Mutating an antibody against a RelE/ParE family toxin

The surface our antibody covers is made of two helices and the strand that opens the target's chain, with hydrophobic side chains lying among charged ones. The target is a type II toxin-antitoxin system RelE/ParE family toxin from a Chloroflexota bacterium. Every structure and outcome here is computed, and none has been checked by experiment.

The target sequence: MKPLIRFRVEARLDIQEAYDWYEERLQGIGDRFLAAVDQCIDRVAANPSGFPTVYADVRRALLQRFPYSVLYRVEGDFITVLGCFHGRRDPRTSEERR

The starting antibody Fv: VH: QVQLQESGAEVMKPGASVKISCKATGYISIFSTIEWVKQRPGHGLEWIGEINLKRGRTYYNEKFKGKATFTADTSSNTAYMQLSSLTSEDSAVYYCARRELLNIYWGQGTTLTVSS VL: DIELTQSPATLSVTPGDSVSLSCRASQSVDKEFHWYQQKSHESPRLLIKYANILDSGIPSRFSGSGSGTDFTLSINSVETEDFGMYFCQQVYDVQMTFGGGTKLEIK

The two are predicted to dock like this:
């Protein structure tokens, strides 16, 4: 059975902010960014424990072709996405996402 | 508005089946989920269930298991809800709502009348 | 299922009044919670998403607060266009549910 994927509101806001930034640069890049998020979630769902932990039980999976990563936790039958951070973002900020 | 188009009103006889469509436009992501909602006068809004357009995963309200069946056609980005064994209790407006990352878009509603 | 209890069932006010509508969940739904407005013969309209985020195009006189089990929709200085039904929704559980609604009507 595939794990259920849910997104915290903070993660949804992270993704929306990135989407808007790319769309302001060129219409259509935001959709490519969402595709990269989708592909990343597919990889996480296929192998939830296959990505390195970065804090406590929080794991990080890098997006292909975009300088962002998905932060997530496995919670029972759920994979809970906690955030989507730009590669230069301060790691201490990610520790607030629990 | 431009995000969802539902099929038109239906008048059906008891015992028949009906299939209501909900066409989504624009980019389909892992967030793109079609929620189905029933509204009868005086009964408020009832969640029937949902289908994720990209992953195909369905969830049903237990009350509607056996009544409603969801499918989707990824080539046309159209979700379908089939209602079986129609009775007068199925007469209602049926909404589809498209849930995305932070936005929720509602269709115009499909009125179903089951006339005995 | 997580039950949502809206109160009051009906609220009669004069334009210009400020009002609060309540929705209580039978268990915590964190901030996975939305408010909708529905006028006669129209589709629901999203007002407040994730408890306190105003949807695009919604007037700033609307606001939402709460987390967990108790949620409030506030309308500062009700306008004539605000009369209608208001519904809450939780999206925390897979079995999503709506509240029974509050009718906001002119006094």
């Amino acid at each position: 059975m595939k794990p259920l994927i849910r997104f915290r509101v903070e993660a949804r806001l992270d993704i929306q902010e990135a989407y808007d930034w790319y769309e302001e640069r060129l219409q259509g890049i935001g959709d490519r960014f969402l595709a990269a998020v989708d592909q990343c979630i597919d990889r996480v769902a296929a192998n939830p424990s296959g990505f390195p932990t970065v804090y406590a039980d929080v794991r990080r999976a890098l997006l292909q072709r975009f300088p962002y990563s998905v932060l997530y936790r496995v919670e029972g039958d759920f994979i809970t996405v906690l955030g989507c951070f730009h590669g230069r973002r301060d790691p201490r900020t990610s520790e607030e996402r629990r | 508005q431009v995000q969802l188009q539902e099929s038109g009103a239906e008048v059906m006889k008891p015992g028949a089946s009906v299939k209501i469509s909900c066409k989504a436009t624009g980019y389909i992501s892992i967030f793109s989920t079609i929620e189905w909602v029933k509204q009868r006068p005086g009964h408020g809004l009832e969640w029937i269930g949902e289908i994720n357009l990209k992953r195909g995963r369905t969830y049903y309200n237990e009350k509607f298991k056996g009544k409603a069946t969801f499918t989707a056609d990824t080539s046309s980005n159209t979700a379908y809800m089939q209602l079986s064994s129609l009775t007068s209790e199925d007469s209602a407006v049926y909404y589809c709502a498209r849930r995305e990352l932070l936005n929720i878009y509602w269709g115009q509603g499909t009125t179903l009348t089951v006339s005995s | 299922d997580i039950e949502l209890t809206q109160s009051p069932a009906t609220l009669s006010v004069t334009p210009g009044d400020s009002v609060s509508l309540s929705c209580r969940a039978s268990q915590s739904v964190d901030k996975e919670f939305h408010w909708y407005q529905q006028k006669s013969h129209e589709s629901p309209r999203l007002l407040i998403k994730y408890a306190n985020i105003l949807d695009s195009g919604i007037p700033s006189r609307f606001s939402g607060s709460g987390s967990g089990t108790d949620f409030t929709l506030s309308i500062n200085s009700v306008e004539t266009e605000d009369f209608g039904m208001y519904f809450c929704q939780q999206v925390y559980d897979v079995q999503m549910t709506f509240g029974g609604g509050t009718k906001l009507e002119i006094k």

Numbering runs sequentially along each chain, not by an antibody scheme. Antibody residues carry a heavy-chain or light-chain label, and all others belong to the target. Each step mutates the best design so far, the template, and is compared with it.

We begin with heavy-chain F31L+R57S. The phenylalanine, in CDR-H1, rests against Phe7, and the arginine, in CDR-H2, against Leu4. Predicted binding is about the same, so the template stays. The leucine reaches Phe7 and Ile15, while the serine only grazes Leu4. Either both mutations matter little here or their effects cancel.

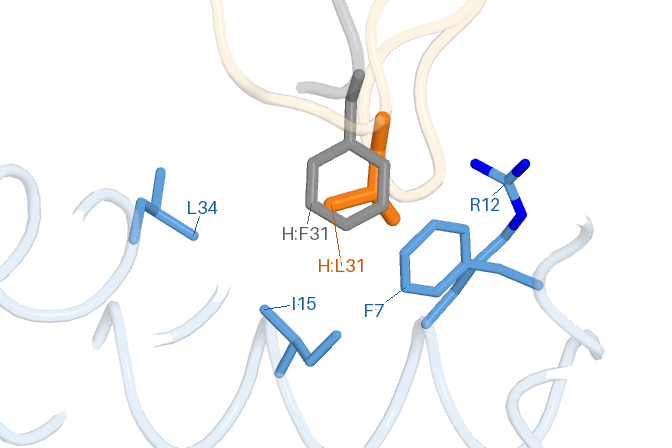
Heavy-chain F31L near Phe7, Arg12, Ile15 and Leu34, with the old side chain gray, the new one orange and target residues blue. These views use one predicted model apiece and draw its polar contacts as dashes; the text follows the consensus of the predictions, so the two can differ.

Next comes heavy-chain L101F, in CDR-H3. This leucine nestles among Arg12, Ile15 and Gln16, and its backbone hydrogen-bonds to Arg12. The variant is predicted to bind far worse. It cannot be placed reliably on the target, so we can only suspect that a rigid ring fits poorly here.

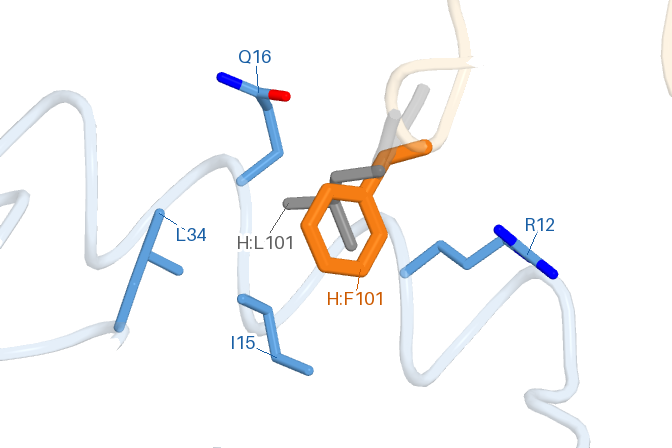
Heavy-chain L101F with Arg12, Ile15, Gln16 and Leu34.

Heavy-chain E100R reverses the charge of a glutamate that just brushes Arg12. Predicted binding gets worse. The arginine forms a salt bridge with Asp31 and a hydrogen bond to Tyr19, but heavy-chain Leu101 gives up its side-chain contact with Arg12 for Leu34. The new bonds may come at the price of shifting the loop.

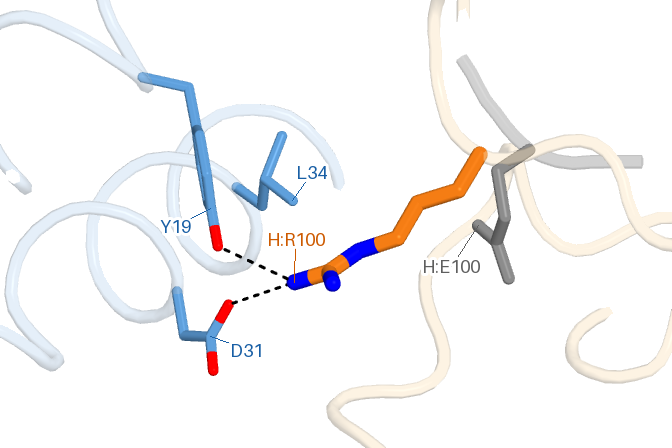
Heavy-chain E100R with Tyr19, Asp31 and Leu34.

Heavy-chain Y59F+L101F takes the hydroxyl from a tyrosine lying against Leu4, and again replaces the leucine beside Arg12, Ile15 and Gln16. This pair is predicted to bind far worse. Heavy-chain Phe59 finds no lasting contact, and heavy-chain Phe101 keeps the backbone bond but lies against Ile15 and Leu34. Since L101F alone does similar harm, it is the likelier cause.

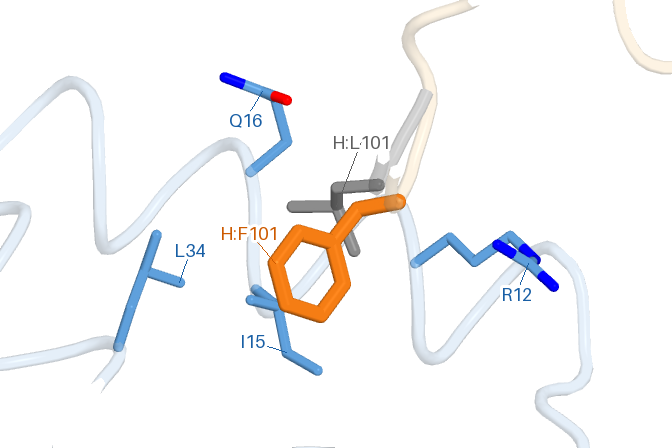
Heavy-chain L101F, from the Y59F+L101F pair, with Arg12, Ile15, Gln16 and Leu34.

Now we combine heavy-chain L101F, at that same helix site, with light-chain Y50T. The tyrosine, in CDR-L2, covers Val9 and Arg12 and hydrogen-bonds to the latter. The prediction is far worse binding. No trustworthy arrangement emerges, and we cannot separate the threonine's effect from the phenylalanine's.

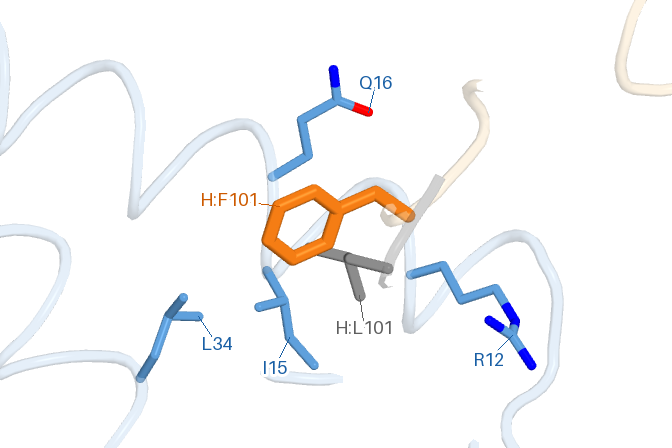
Heavy-chain L101F, from the pair with light-chain Y50T, near Arg12, Ile15, Gln16 and Leu34.

Heavy-chain F31Y adds a hydroxyl to the ring that meets Phe7. It is predicted to bind far worse. The tyrosine keeps Phe7, reaches Val37 and Asp38, and hydrogen-bonds to the Asp38 backbone. However, heavy-chain Lys54 loses its salt bridge to Asp38, and heavy-chain Leu101 loses Gln16. Accommodating a polar tip in this hydrophobic spot probably disturbs the surrounding fit.

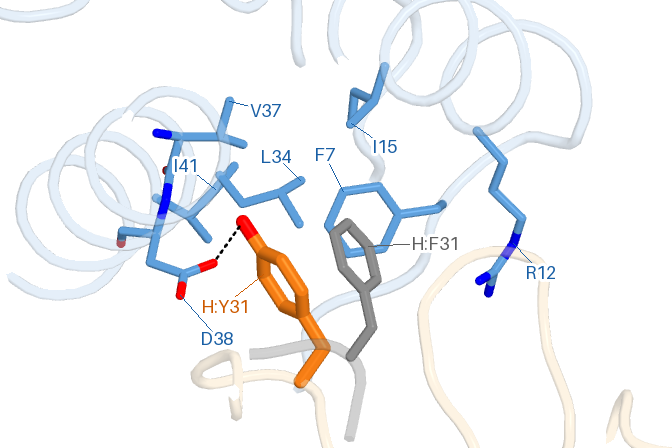
Heavy-chain F31Y with Phe7, Ile15, Leu34, Val37, Asp38 and Ile41.

With heavy-chain L101E, an acid replaces the leucine that touches Arg12, Ile15 and Gln16. The antibody is predicted to bind worse. It docks differently, with the glutamate against Arg12 and Leu13 and no salt bridge. A charge seems a poor substitute for hydrophobic contact with Ile15, even next to an arginine.

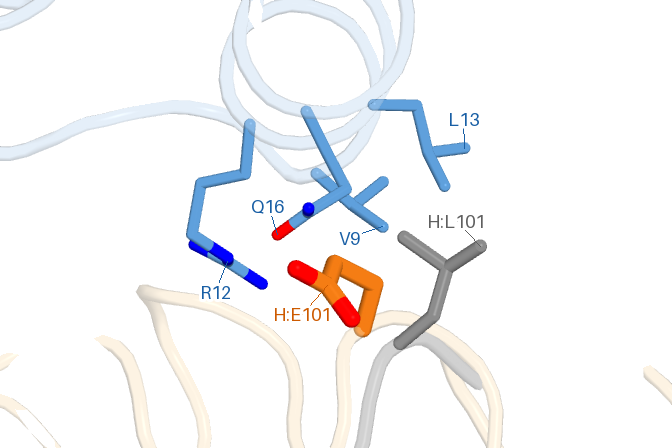
Heavy-chain L101E with Val9, Arg12, Leu13 and Gln16, the old antibody laid onto the new pose.

Heavy-chain I30K alters an isoleucine tucked against Phe7, Asp38 and Ile41. Modelled binding is worse. The lysine makes a salt bridge with Asp42 and a backbone hydrogen bond to Asp38, but leaves Phe7 and Ile41, and heavy-chain Lys54 loses its bridge to Asp38. Exposed charge pairs compete with water, so the new one probably cannot repay the lost hydrophobic contact.

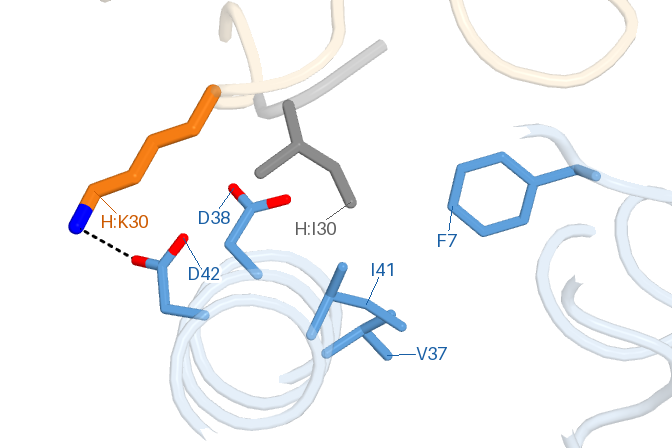
Heavy-chain I30K with Phe7, Val37, Asp38, Ile41 and Asp42.

Heavy-chain R55I removes an arginine that forms salt bridges with Asp38 and Asp42. Predicted binding hardly changes, and we keep the template. The isoleucine makes no consistent contact, which suggests that those bridges contribute little overall.

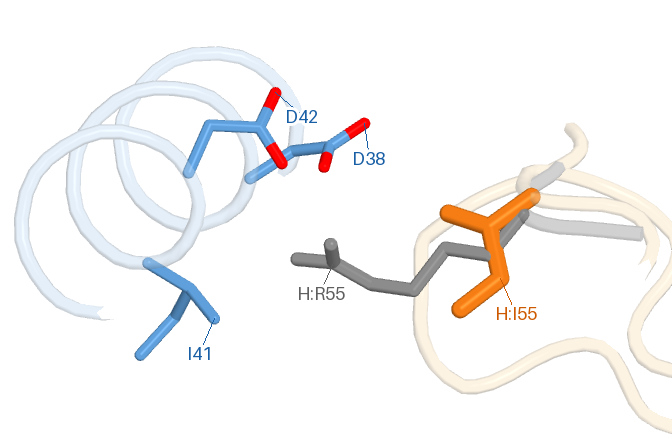
Heavy-chain R55I with Asp38, Ile41 and Asp42.

In heavy-chain R57Q+L101H, we change the arginine beside Leu4 and the leucine among Arg12, Ile15 and Gln16. The result is predicted to bind far worse. The glutamine retains Leu4 and hydrogen-bonds to the Pro3 backbone. The histidine bonds to Gln16 and touches Leu34 but abandons Ile15, while light-chain Tyr50 lets go of Arg12. Another ring at heavy-chain position 101 is the natural suspect, though it is not tested alone.

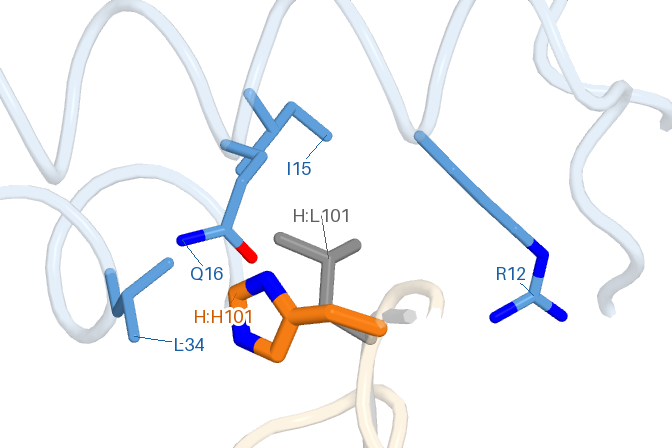
Heavy-chain L101H with Arg12, Ile15, Gln16 and Leu34.

Light-chain Y50Q swaps the tyrosine over Val9 and Arg12 for a flexible, polar side chain. This is predicted to bind worse. The glutamine keeps only Val9, and heavy-chain Leu102 also loses Arg12, although light-chain Glu32 gains a salt bridge to it. The ring's broad nonpolar surface may be what is missed.

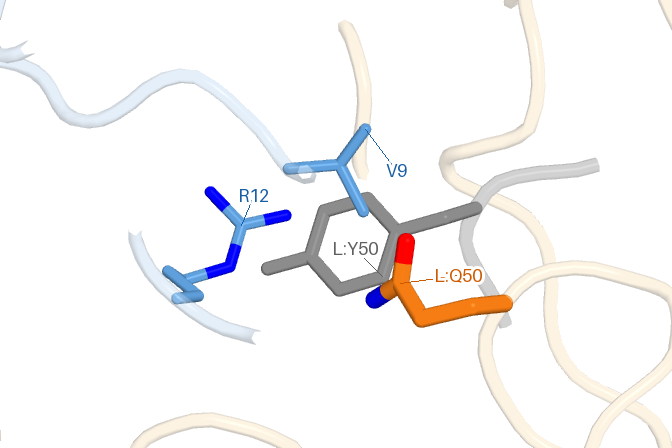
Light-chain Y50Q with Val9 and Arg12.

Then we try heavy-chain F31L+L102S, changing the ring at Phe7 and a leucine that spans Arg12, Leu13 and Gln16. Binding is predicted to be worse. Heavy-chain Leu31 touches Phe7 and Arg12, while the serine hydrogen-bonds to Gln16 and leaves Arg12 and Leu13. F31L was tolerated in the first pair, so lost hydrophobic cover at heavy-chain position 102 is a plausible but unproven cause.

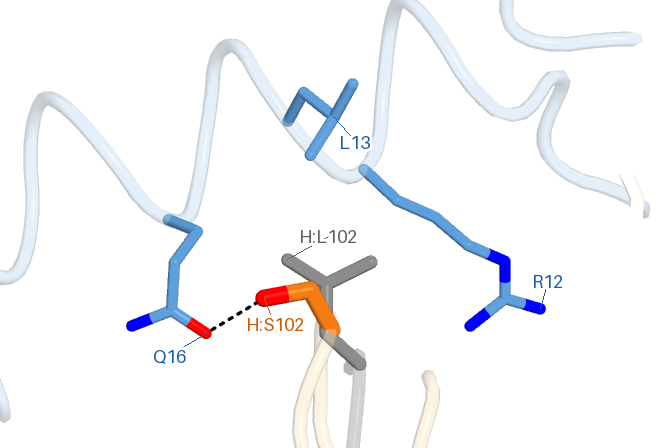
Heavy-chain L102S with Arg12, Leu13 and Gln16.

Heavy-chain Y59H + light-chain Y50L replaces the tyrosine at Leu4 and the one at Val9 and Arg12. The pair is predicted to bind about as well as the template, which stays. The histidine has no stable partner, and the leucine covers Val9 and Leu13 without bonding to Arg12. Set beside the glutamine result, this suggests that hydrophobic contact can stand in for that hydrogen bond.

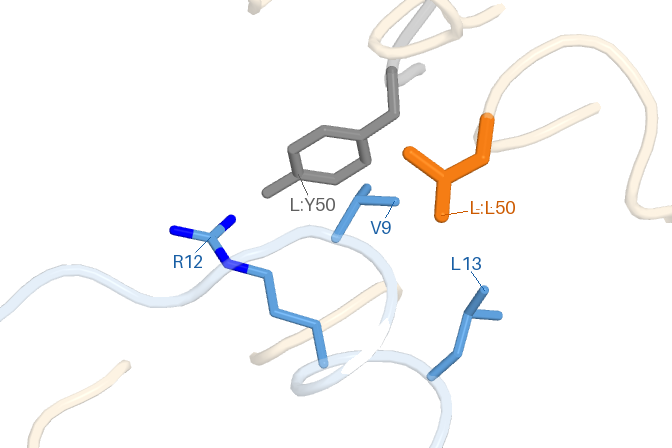
Light-chain Y50L with Val9, Arg12 and Leu13.

Heavy-chain S29N+R55Y changes a serine with no regular target contact and the arginine paired with Asp38 and Asp42. This design is predicted to bind better and becomes the template. The asparagine only skims Leu34. The tyrosine lies against Ile5 and hydrogen-bonds to Asp42, its backbone bonds to Lys2, and heavy-chain Lys54 gains a salt bridge to Asp42. A ring that links strand and helix could explain the gain, but neither mutation is isolated.

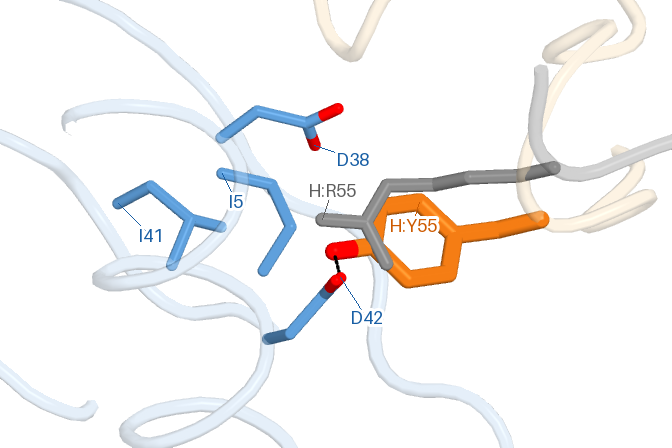
Heavy-chain R55Y with Ile5, Asp38, Ile41 and Asp42.

On this template we make heavy-chain I30T+F31L. The isoleucine touches Phe7, Asp38 and Ile41, and the phenylalanine now meets Phe7 and Ile15. The variant is predicted to bind worse, so both mutations are dropped. The threonine hydrogen-bonds to the Leu34 backbone and the leucine moves to Asp38. Neither reaches Phe7, which likely accounts for the loss.

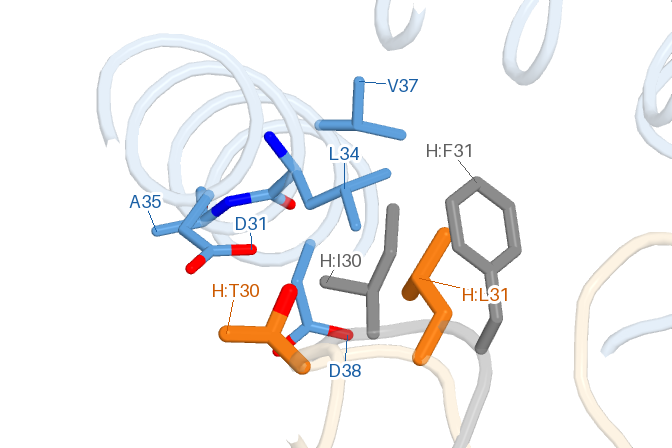
Heavy-chain I30T+F31L with Asp31, Leu34, Ala35, Val37 and Asp38, the old antibody laid onto the new pose.

Heavy-chain R57S shortens an arginine that, in this template, touches Leu4 and hydrogen-bonds to the Lys2 backbone. It is predicted to bind better, and we carry it forward. The serine bonds to the Pro3 backbone, and heavy-chain Tyr55 gains contact with Pro3. Perhaps the smaller side chain lets that tyrosine settle closer. The first step, where R57S brought no net gain, lacked the tyrosine and included F31L.

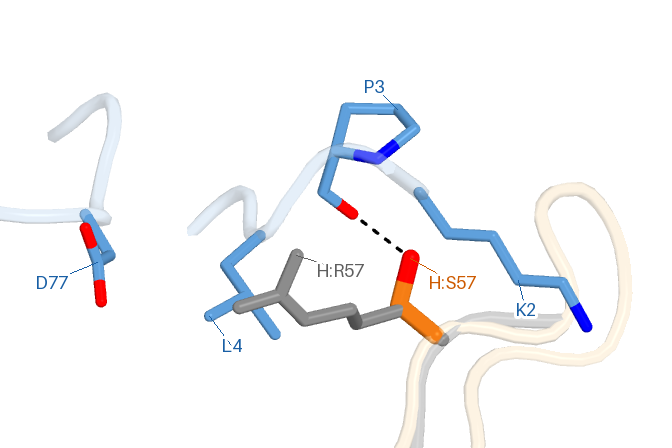
Heavy-chain R57S with Lys2, Pro3, Leu4 and Asp77.

The best design therefore carries heavy-chain S29N+R55Y+R57S. Its interface is modelled with confidence, and it is predicted to bind far better than the start.

Its sequence: VH: QVQLQESGAEVMKPGASVKISCKATGYINIFSTIEWVKQRPGHGLEWIGEINLKYGSTYYNEKFKGKATFTADTSSNTAYMQLSSLTSEDSAVYYCARRELLNIYWGQGTTLTVSS VL: DIELTQSPATLSVTPGDSVSLSCRASQSVDKEFHWYQQKSHESPRLLIKYANILDSGIPSRFSGSGSGTDFTLSINSVETEDFGMYFCQQVYDVQMTFGGGTKLEIK

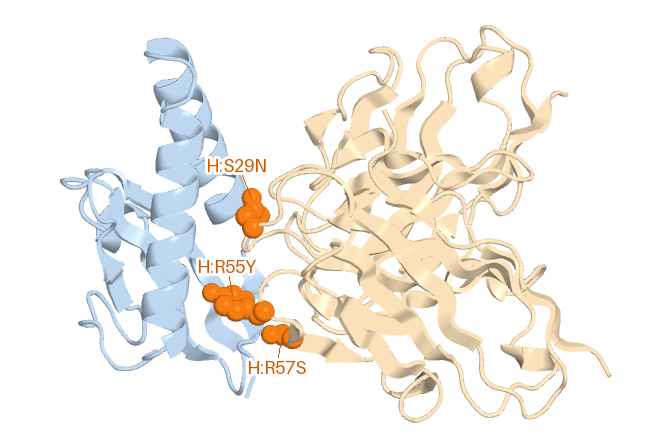
The final complex, with the target pale blue, the antibody pale orange and the side chains that differ from the start as orange spheres.

So what does this target want? The predictions favor a hydrophobic center, with heavy-chain Ile30 and Phe31 around Phe7, and heavy-chain Leu101 and Leu102 along the helix from Arg12 to Gln16. Light-chain position 50 seems to need a sizeable hydrophobic side chain over Val9, such as tyrosine or leucine. At the edge, they favor heavy-chain Tyr55, introduced together with Asn29, between Ile5 and Asp42, and a small heavy-chain Ser57 bonding to the Pro3 backbone.

They argue against rings or an acid at heavy-chain position 101, a hydroxyl on heavy-chain Phe31, an arginine at heavy-chain position 100, and polar replacements at heavy-chain positions 30 and 102. Across these predictions, a new hydrogen bond or salt bridge seldom pays when it displaces a hydrophobic contact.